# A minibinder against a DOPA 4,5-dioxygenase family protein

The surface that this binder covered, on a DOPA 4,5-dioxygenase family protein, was a patch of beta strands bordered by loops. An arginine stood in one loop, and a glutamate and the tail of the chain formed another part of the rim.

The target sequence: MIMITGYHAHVYYDAPQRAEAQRLCETVRDRFSIAMGRLHDQAVGPHPRGSCQLTVSPEQFSDVIQWLIANRGGFTIFAHALSGDEIKDHTDHVIWLGPSEALDLSKL

The starting design, a minibinder of 80 residues: SPLSGALSRLAGLSLAEFHEFMKEGGQEKLLEILKGVRERMKLSPEAQKKLDNLVDDAAEPYPSYAVVDADVKELVEAMR

In silico complex, binder last:
């Protein structure tokens, strides 16, 4: 049985959209009182571009995803479960809002 | 320095070893090492920026271990 303790949602962006991506993440952070990581300007870990991480509880995940569906605009969002299995969390336990992107799984 | 040595050892871990380190209470230990670096070492502007980034990423309640691992390696490289 998979035990999910939370979720990450990564908002992906290129340099020209960094400021707008920051505003999106800050809006979600403030609306749902959730943790927001720093904005990365380049690929880091498995992520293929600049990104910002949001950490979402299981209790709020549905509300956060619904809000992002309606309000993300053109930003691709990579969401995944936190189950203790890093590979499956980035391959099987995933939700993409927008087109999926190749992750660097060697970094997991 | 002992702090530089500790960071170099962490940067040398495999991804699997680093993940196990973080799962087994390594987050707190890493943050203690980084506090020591901030307080006791003189860093170049580039290394200071890498340190600040690593502290921010490592201090999250549910840090991404892959991101923190990359940050450790970047800091160690910048400190050379």
């Amino acid at each position: 049985m998979i035990m999910i303790t939370g979720y990450h949602a990564h908002v992906y962006y290129d340099a020209p959209q960094r400021a707008e991506a920051q505003r999106l993440c800050e809006t979600v952070r403030d609306r749902f009182s959730i943790a927001m990581g720093r904005l990365h300007d380049q690929a880091v870990g498995p992520h293929p571009r600049g990104s910002c991480q949001l950490t979402v509880s299981p209790e709020q995940f549905s509300d956060v995803i619904q809000w992002l569906i309606a309000n993300r605009g053109g930003f691709t969002i990579f969401a995944h479960a936190l189950s203790g299995d890093e590979i499956k969390d980035h391959t099987d336990h995933v939700i993409w809002l927008g087109p999926s992107e190749a992750l660097d799984l060697s970094k997991l | 320095s002992p702090l530089s040595g500790a960071l170099s050892r962490l940067a040398g871990l495999s991804l699997a070893e680093f993940h196990e380190f973080m799962k087994e209470g390594g987050q707190e230990k890493l943050l203690e090492i980084l506090k020591g670096v901030r307080e006791r070492m003189k860093l170049s502007p580039e290394a200071q920026k890498k340190l600040d980034n690593l502290v921010d990423d490592a201090a999250e309640p549910y840090p991404s271990y892959a991101v923190v691992d990359a940050d450790v390696k970047e800091l160690v490289e910048a400190m050379r």

Every structure here, and every judgment of binding, was computed rather than measured.

Let me walk you across the starting interface. From the binder's helix 2, L15 and H19 reached the rim formed by target E86, K107 and L108. Binder N53 and D57 in helix 4, with D71 in helix 5, gathered around target R38, while binder V67 rested against target V44. Between those two helices, a loop laid binder E60 and Y62 against the target's strands. Each variant was built on, and compared with, the best design so far, which I'll call the incumbent.

## Helix 2 and the rim of the site

The predicted binding verdict on L15E in the binder: worsened. The leucine had rested against target K107 and L108, and the glutamate variant could not be placed reliably. My inference is that a negative charge was unwelcome beside the hydrophobic L108, where the target chain also ended.

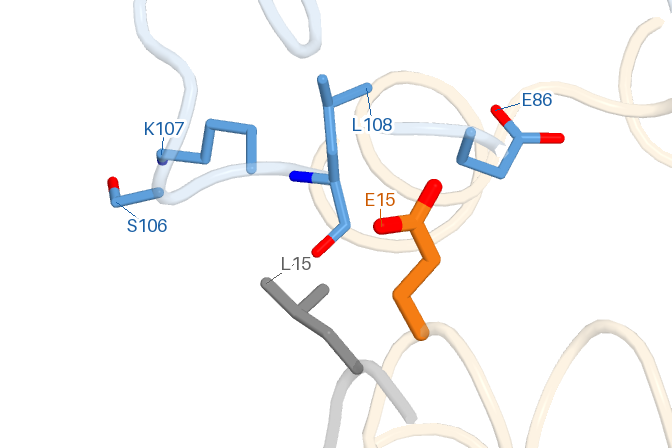
L15E laid onto the earlier design's pose, with the old side chain gray, the new one orange, and target E86, S106, K107 and L108 blue. The close-ups each come from a single predicted structure, whose polar contacts are dashed; the text follows the consensus of the predictions, so the two can differ.

H19R, one turn along the helix, was predicted to be binding-neutral. Arginine kept the histidine's contacts with target E86 and L108, adding a salt bridge to E86 and a hydrogen bond to the L108 backbone. Perhaps those bonds only repaid the cost of pinning down a long, well-hydrated side chain.

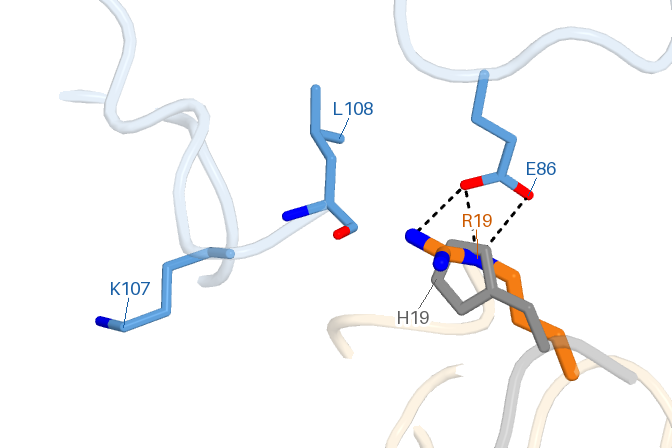
H19R beside target E86, K107 and L108.

What happened to computed binding with H19E was that it went down. No dependable pose emerged, but the histidine had been touching target E86, so repulsion between two carboxylates is a reasonable guess.

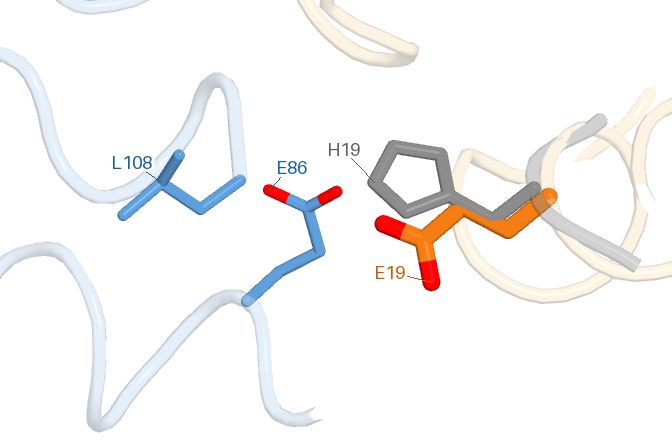
H19E with target E86 and L108.

For K23H, further along helix 2, the modelled verdict was weaker binding. The lysine had only grazed target G84, and the histidine's placement was uncertain. So faint a contact did not explain the loss.

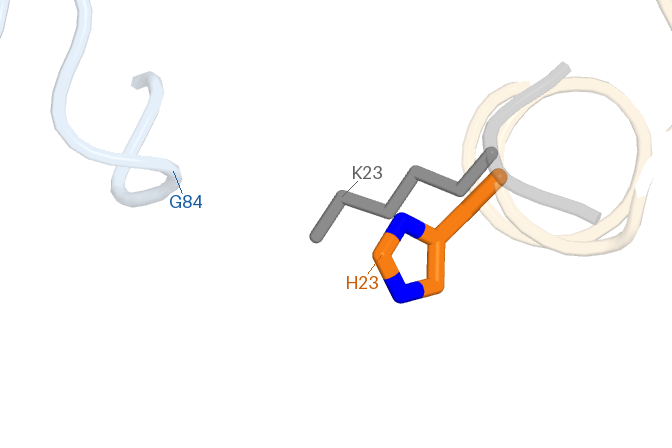
K23H near target G84.

H19N+N53Q was a predicted loss for binding. Binder H19 had leaned on target E86 and L108, and binder N53 on target R38, so this variant shortened a side chain at one patch and lengthened one at another. With two substitutions and no trustworthy structure, we can't assign the blame.

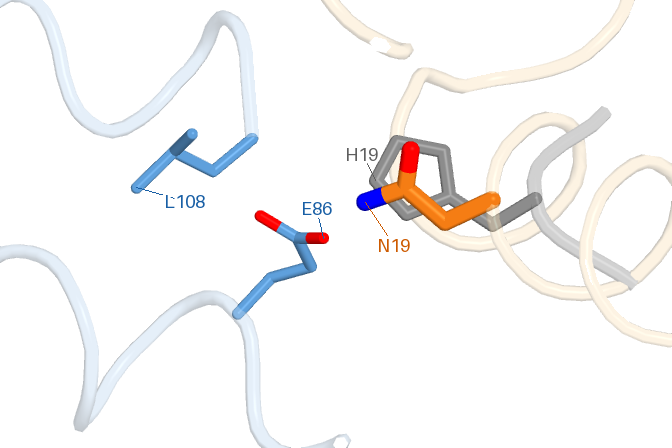
H19N alongside target E86 and L108.

With N53D+A66S, expected binding stayed put. Aspartate offered a negative charge near target R38, while serine added a hydroxyl in helix 5, where alanine had brushed target G45, P46, K107 and L108. The new arrangement was unresolved, and the two effects may have been small or may have cancelled.

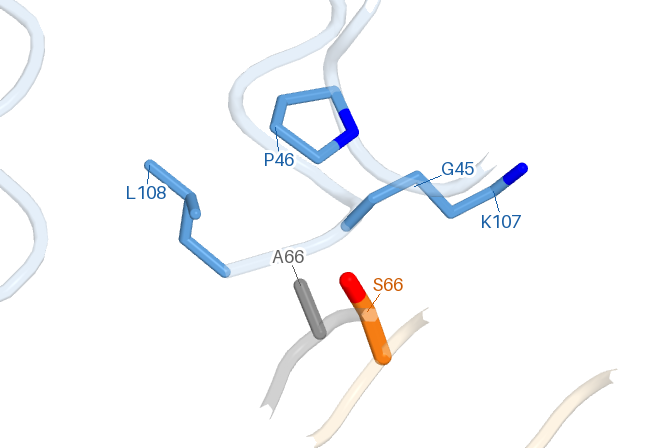
A66S among target G45, P46, K107 and L108.

The computed binding verdict on H19Y: steady. Tyrosine lay against target E86 and L108 just as histidine had. Together with the arginine result, this suggested that the position accepted various sizeable side chains able to cover those residues, without rewarding any of them over histidine.

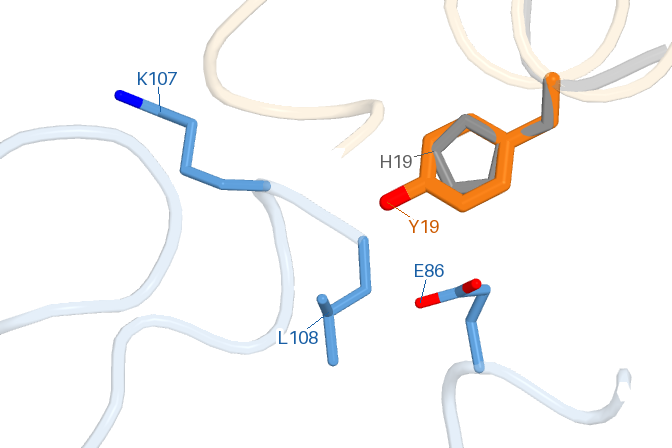
H19Y next to target E86, K107 and L108.

L15K was binding-neutral in the prediction. Lysine preserved the leucine's contacts with target K107 and L108 and also reached S106, hydrogen-bonding to its backbone. Its hydrocarbon stem probably stood in for leucine, which suggests that glutamate's trouble had been more specific than simply carrying a charge. The starting design remained the incumbent.

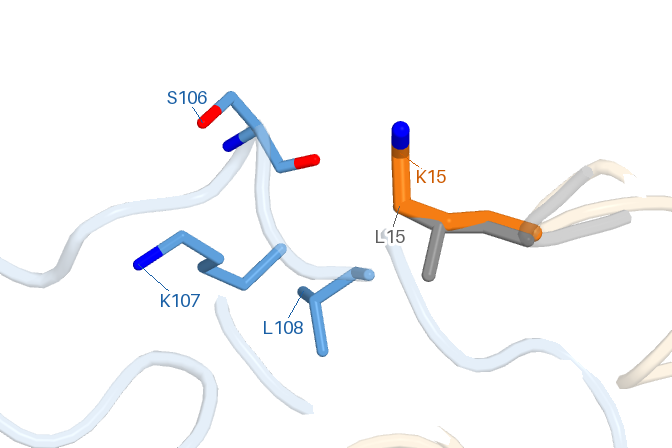
L15K beside target S106, K107 and L108.

## The binder's loop and the helices around target R38

What happened to predicted binding with E60M+Y65P was that it rose sharply. In the binder's loop, E60 had hydrogen-bonded to target Q53 and the backbone of target G37. Methionine gave up those bonds and lay along target A35, M36 and G37. In helix 5, the proline only skimmed target E86, as the tyrosine had. Notice the neighbours, too: the backbone of binder P61 gained a hydrogen bond to target T55, and binder Y62 picked up target T5.

Methionine may have spared the cost of stripping water from a charge, and proline may have steadied the start of its helix. Neither was tested alone, so the credit belonged to the pair, and both went forward in the new incumbent.

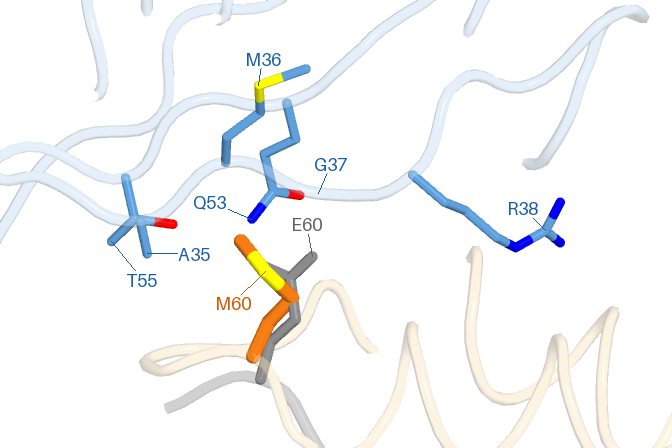
E60M with target A35, M36, G37, R38, Q53 and T55.

The modelled binding verdict on D56Q+M60F: much worse. In helix 4, glutamine settled against target R38, which the aspartate had hardly reached. Phenylalanine kept the methionine's contacts and extended to target Q53 and T55, while binder Y62 lost its hold on T55. The rigid ring may have crowded its neighbour, though removing a negative charge near the arginine could also have mattered.

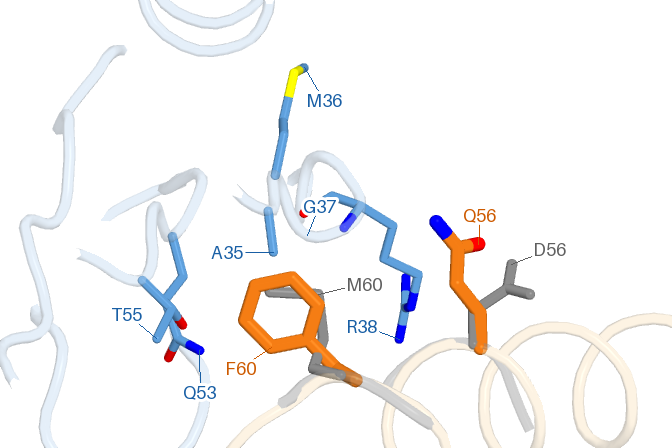
D56Q+M60F with target A35, M36, G37, R38, Q53 and T55.

D57E was a large loss for predicted binding. Glutamate still formed a salt bridge with target R38, but it no longer nestled against the arginine as aspartate had, and the backbone hydrogen bond from binder P61 to target T55 disappeared. The charge was unchanged, so one extra methylene was apparently enough to disturb the fit.

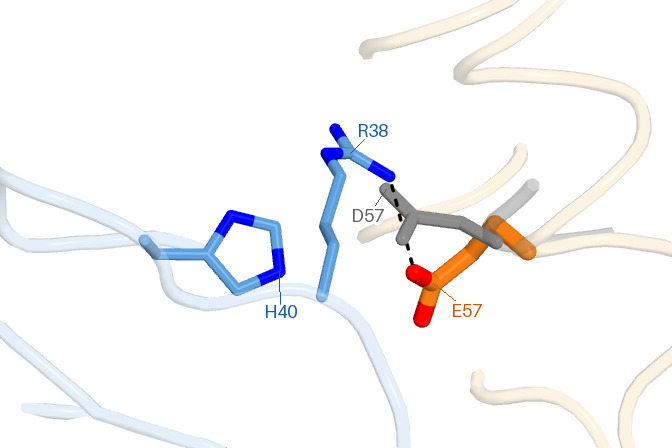
D57E near target R38 and H40.

With Y62T, computed binding held level. The loop's tyrosine had covered target T5, T55 and L82. Threonine kept L82 and the backbone hydrogen bond to target H8, and it added close contact and another hydrogen bond with that histidine. But it let go of T5 and T55, and binder P61 lost its bond to T55. I read that as an even trade, and tyrosine stayed.

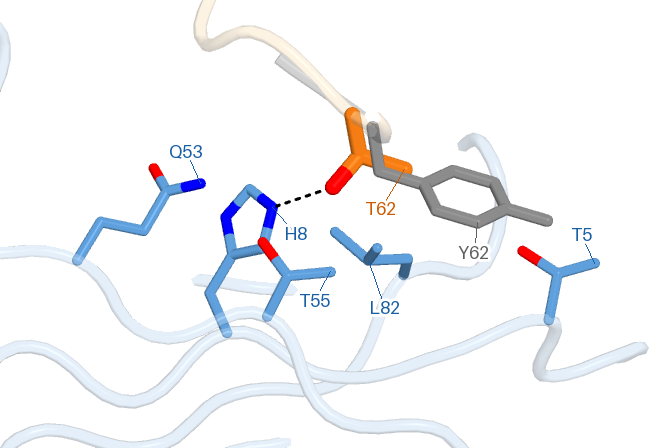
Y62T among target T5, H8, Q53, T55 and L82.

For N53L, the verdict was far weaker predicted binding. Leucine sat against target R38 just as asparagine had, so the contacts alone gave no explanation. Possibly a polar side chain better suited this charged cluster, where binder D57 and D71 met the arginine.

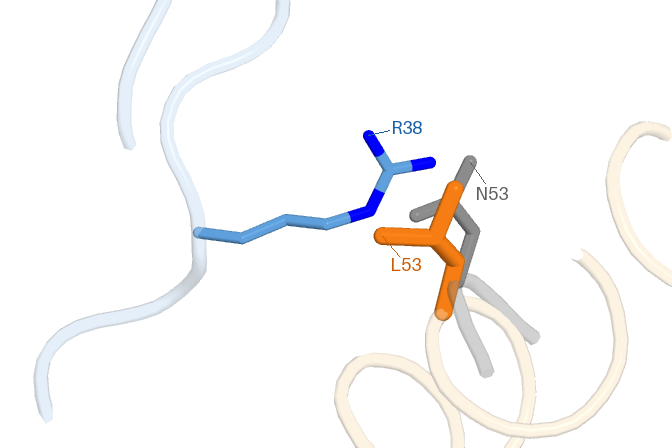
N53L beside target R38.

S64H was a heavy loss for modelled binding. The small loop serine had made only glancing contact with target H8 and Q53. Histidine pressed against target P46 instead, and binder Y62 came away from target T55. It seems that accommodating the larger side chain unseated part of the loop.

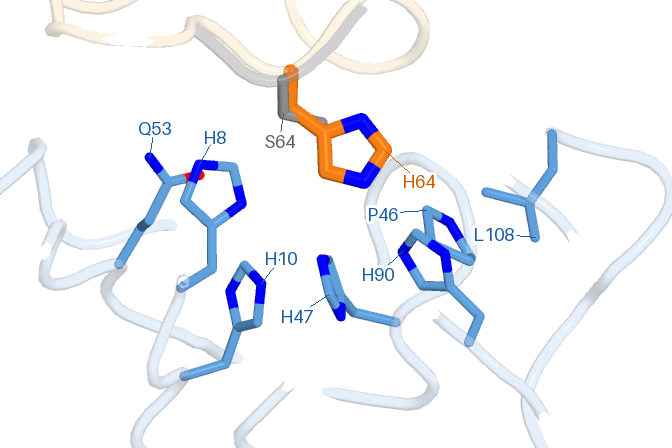
S64H with target H8, H10, P46, H47, Q53, H90 and L108.

What happened to expected binding with D56P+P65I was that it fell steeply. Binder D56 and P65 had been only lightly in touch with target R38 and E86, respectively, and the variant gave no reliable pose. I suspect the binder's own shape suffered: proline could have disrupted helix 4, and isoleucine removed a backbone constraint from helix 5. Their effects could not be separated.

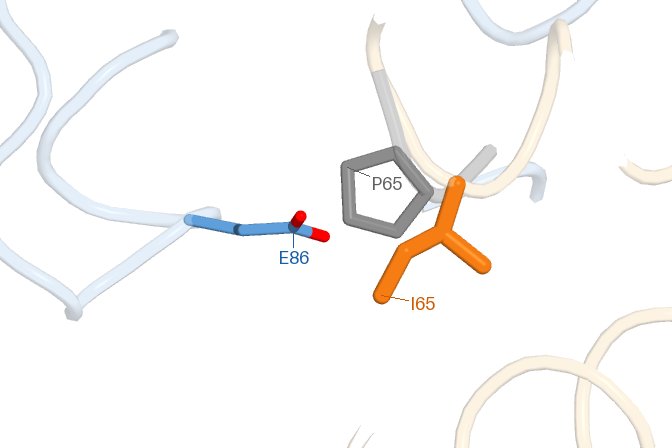
P65I near target E86.

## The target's strands and tail

The predicted binding verdict on Y62M: greatly improved. Methionine retained the tyrosine's contacts with target T5, T55 and L82, along with the backbone hydrogen bond to target H8, and it also reached target G6. Glycine has no side chain, and a flexible, nonpolar methionine could plausibly settle over it more closely than a flat ring or a short threonine. This variant became the incumbent.

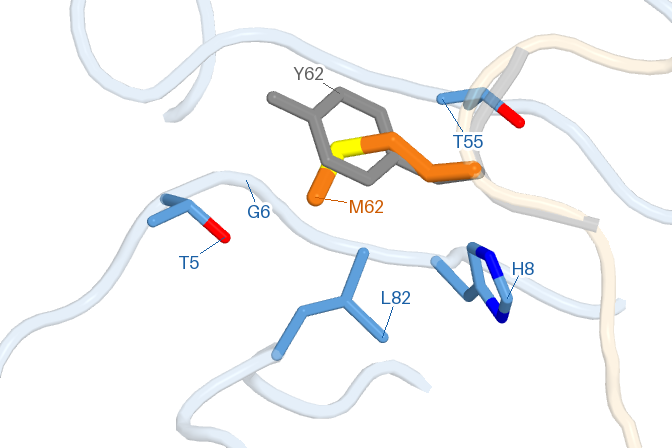
Y62M among target T5, G6, H8, T55 and L82.

P61I was a loss for computed binding. Like proline, isoleucine touched target A35 and made the backbone hydrogen bond to target T55, so the contacts did not account for the difference. Proline's ring may have helped hold the loop in shape between the two methionines.

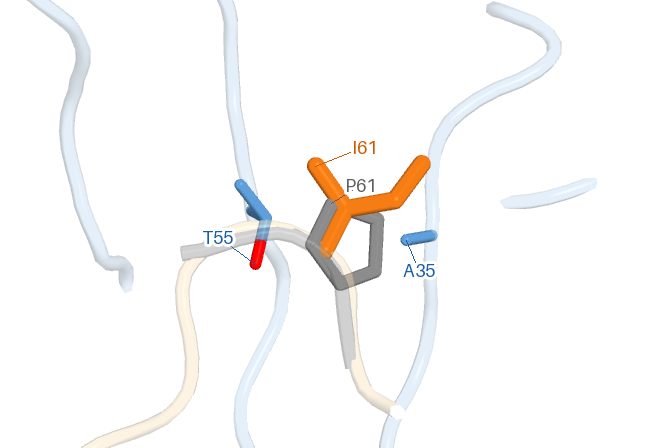
P61I beside target A35 and T55.

With L15P, back in helix 2, predicted binding went up. In the incumbent, the leucine was by now resting only on target K107, whereas proline engaged both K107 and L108. Proline is often comfortable in the first turn of a helix, and its compact, nonpolar ring may have fitted more snugly against the target's tail. The substitution was carried forward.

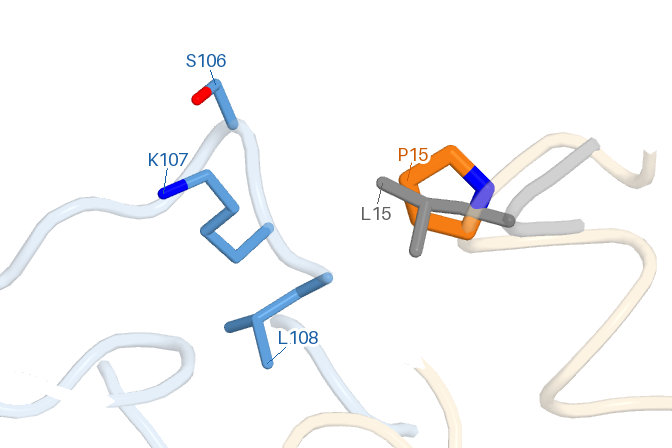
L15P with target S106, K107 and L108.

The modelled binding verdict on M60Y: worsened. Tyrosine kept the contacts with target A35, M36 and G37 and spread onto Q53 and T55. It also hydrogen-bonded to the backbones of target A35, Q53 and T55, and to the T55 side chain. Fitting a bulky ring and burying its hydroxyl may have cost more than those bonds returned, a reading consistent with the earlier variant that carried phenylalanine here. Methionine stayed.

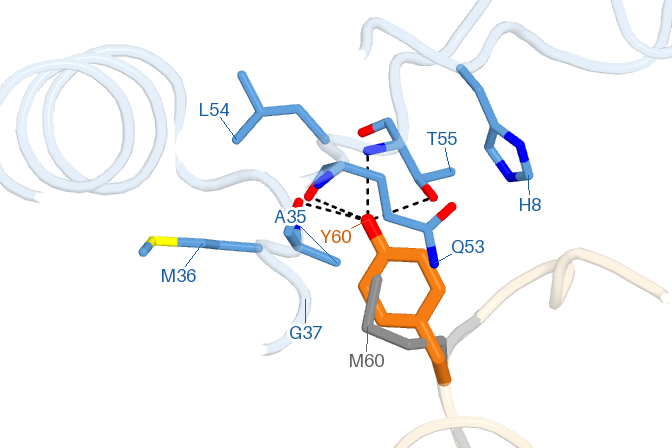
M60Y with target H8, A35, M36, G37, Q53, L54 and T55.

## The interface as a whole

The best design overall carried L15P+E60M+Y62M+Y65P, and its predicted binding ranked far above that of the starting design, with a confidently modelled interface.

Its sequence: SPLSGALSRLAGLSPAEFHEFMKEGGQEKLLEILKGVRERMKLSPEAQKKLDNLVDDAAMPMPSPAVVDADVKELVEAMR

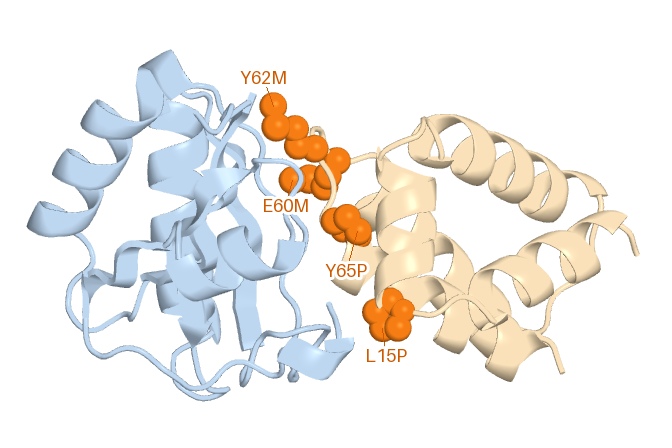
The whole final complex, with the target pale blue, the binder pale orange, and the side chains that differ from the start as orange spheres.

So what did this target want from a binder? At the strands, the predictions favored a loop with flexible, nonpolar side chains and a hydrogen-bonded backbone. Binder M62 covered target T5, G6, T55 and L82 while its backbone bonded to H8. Binder M60 lay along target A35 to G37, and between the methionines, P61 bonded through its backbone to target T55. Serine fared much better than histidine at binder position 64.

Around target R38, they favored short polar side chains: the binder's aspartate at 57 and asparagine at 53. Binder D71 supplied another salt bridge to that arginine and binder V67 covered target V44, though neither was varied. At the rim, the preferred binder had proline at 15 against target K107 and L108, and histidine at 19 against target E86, where arginine or tyrosine had served about equally. Binder P65 also met E86 in the end, although its own contribution was never isolated.

The predictions argued against glutamate at binder positions 15 and 19, histidine at 23, leucine at 53, a longer acid at 57, an aromatic ring at 60 and isoleucine in place of the proline at 61. They also gave little reason to chase side-chain hydrogen bonds for their own sake, since variants that added them at binder positions 15, 19, 60 and 62 were expected to bind no better.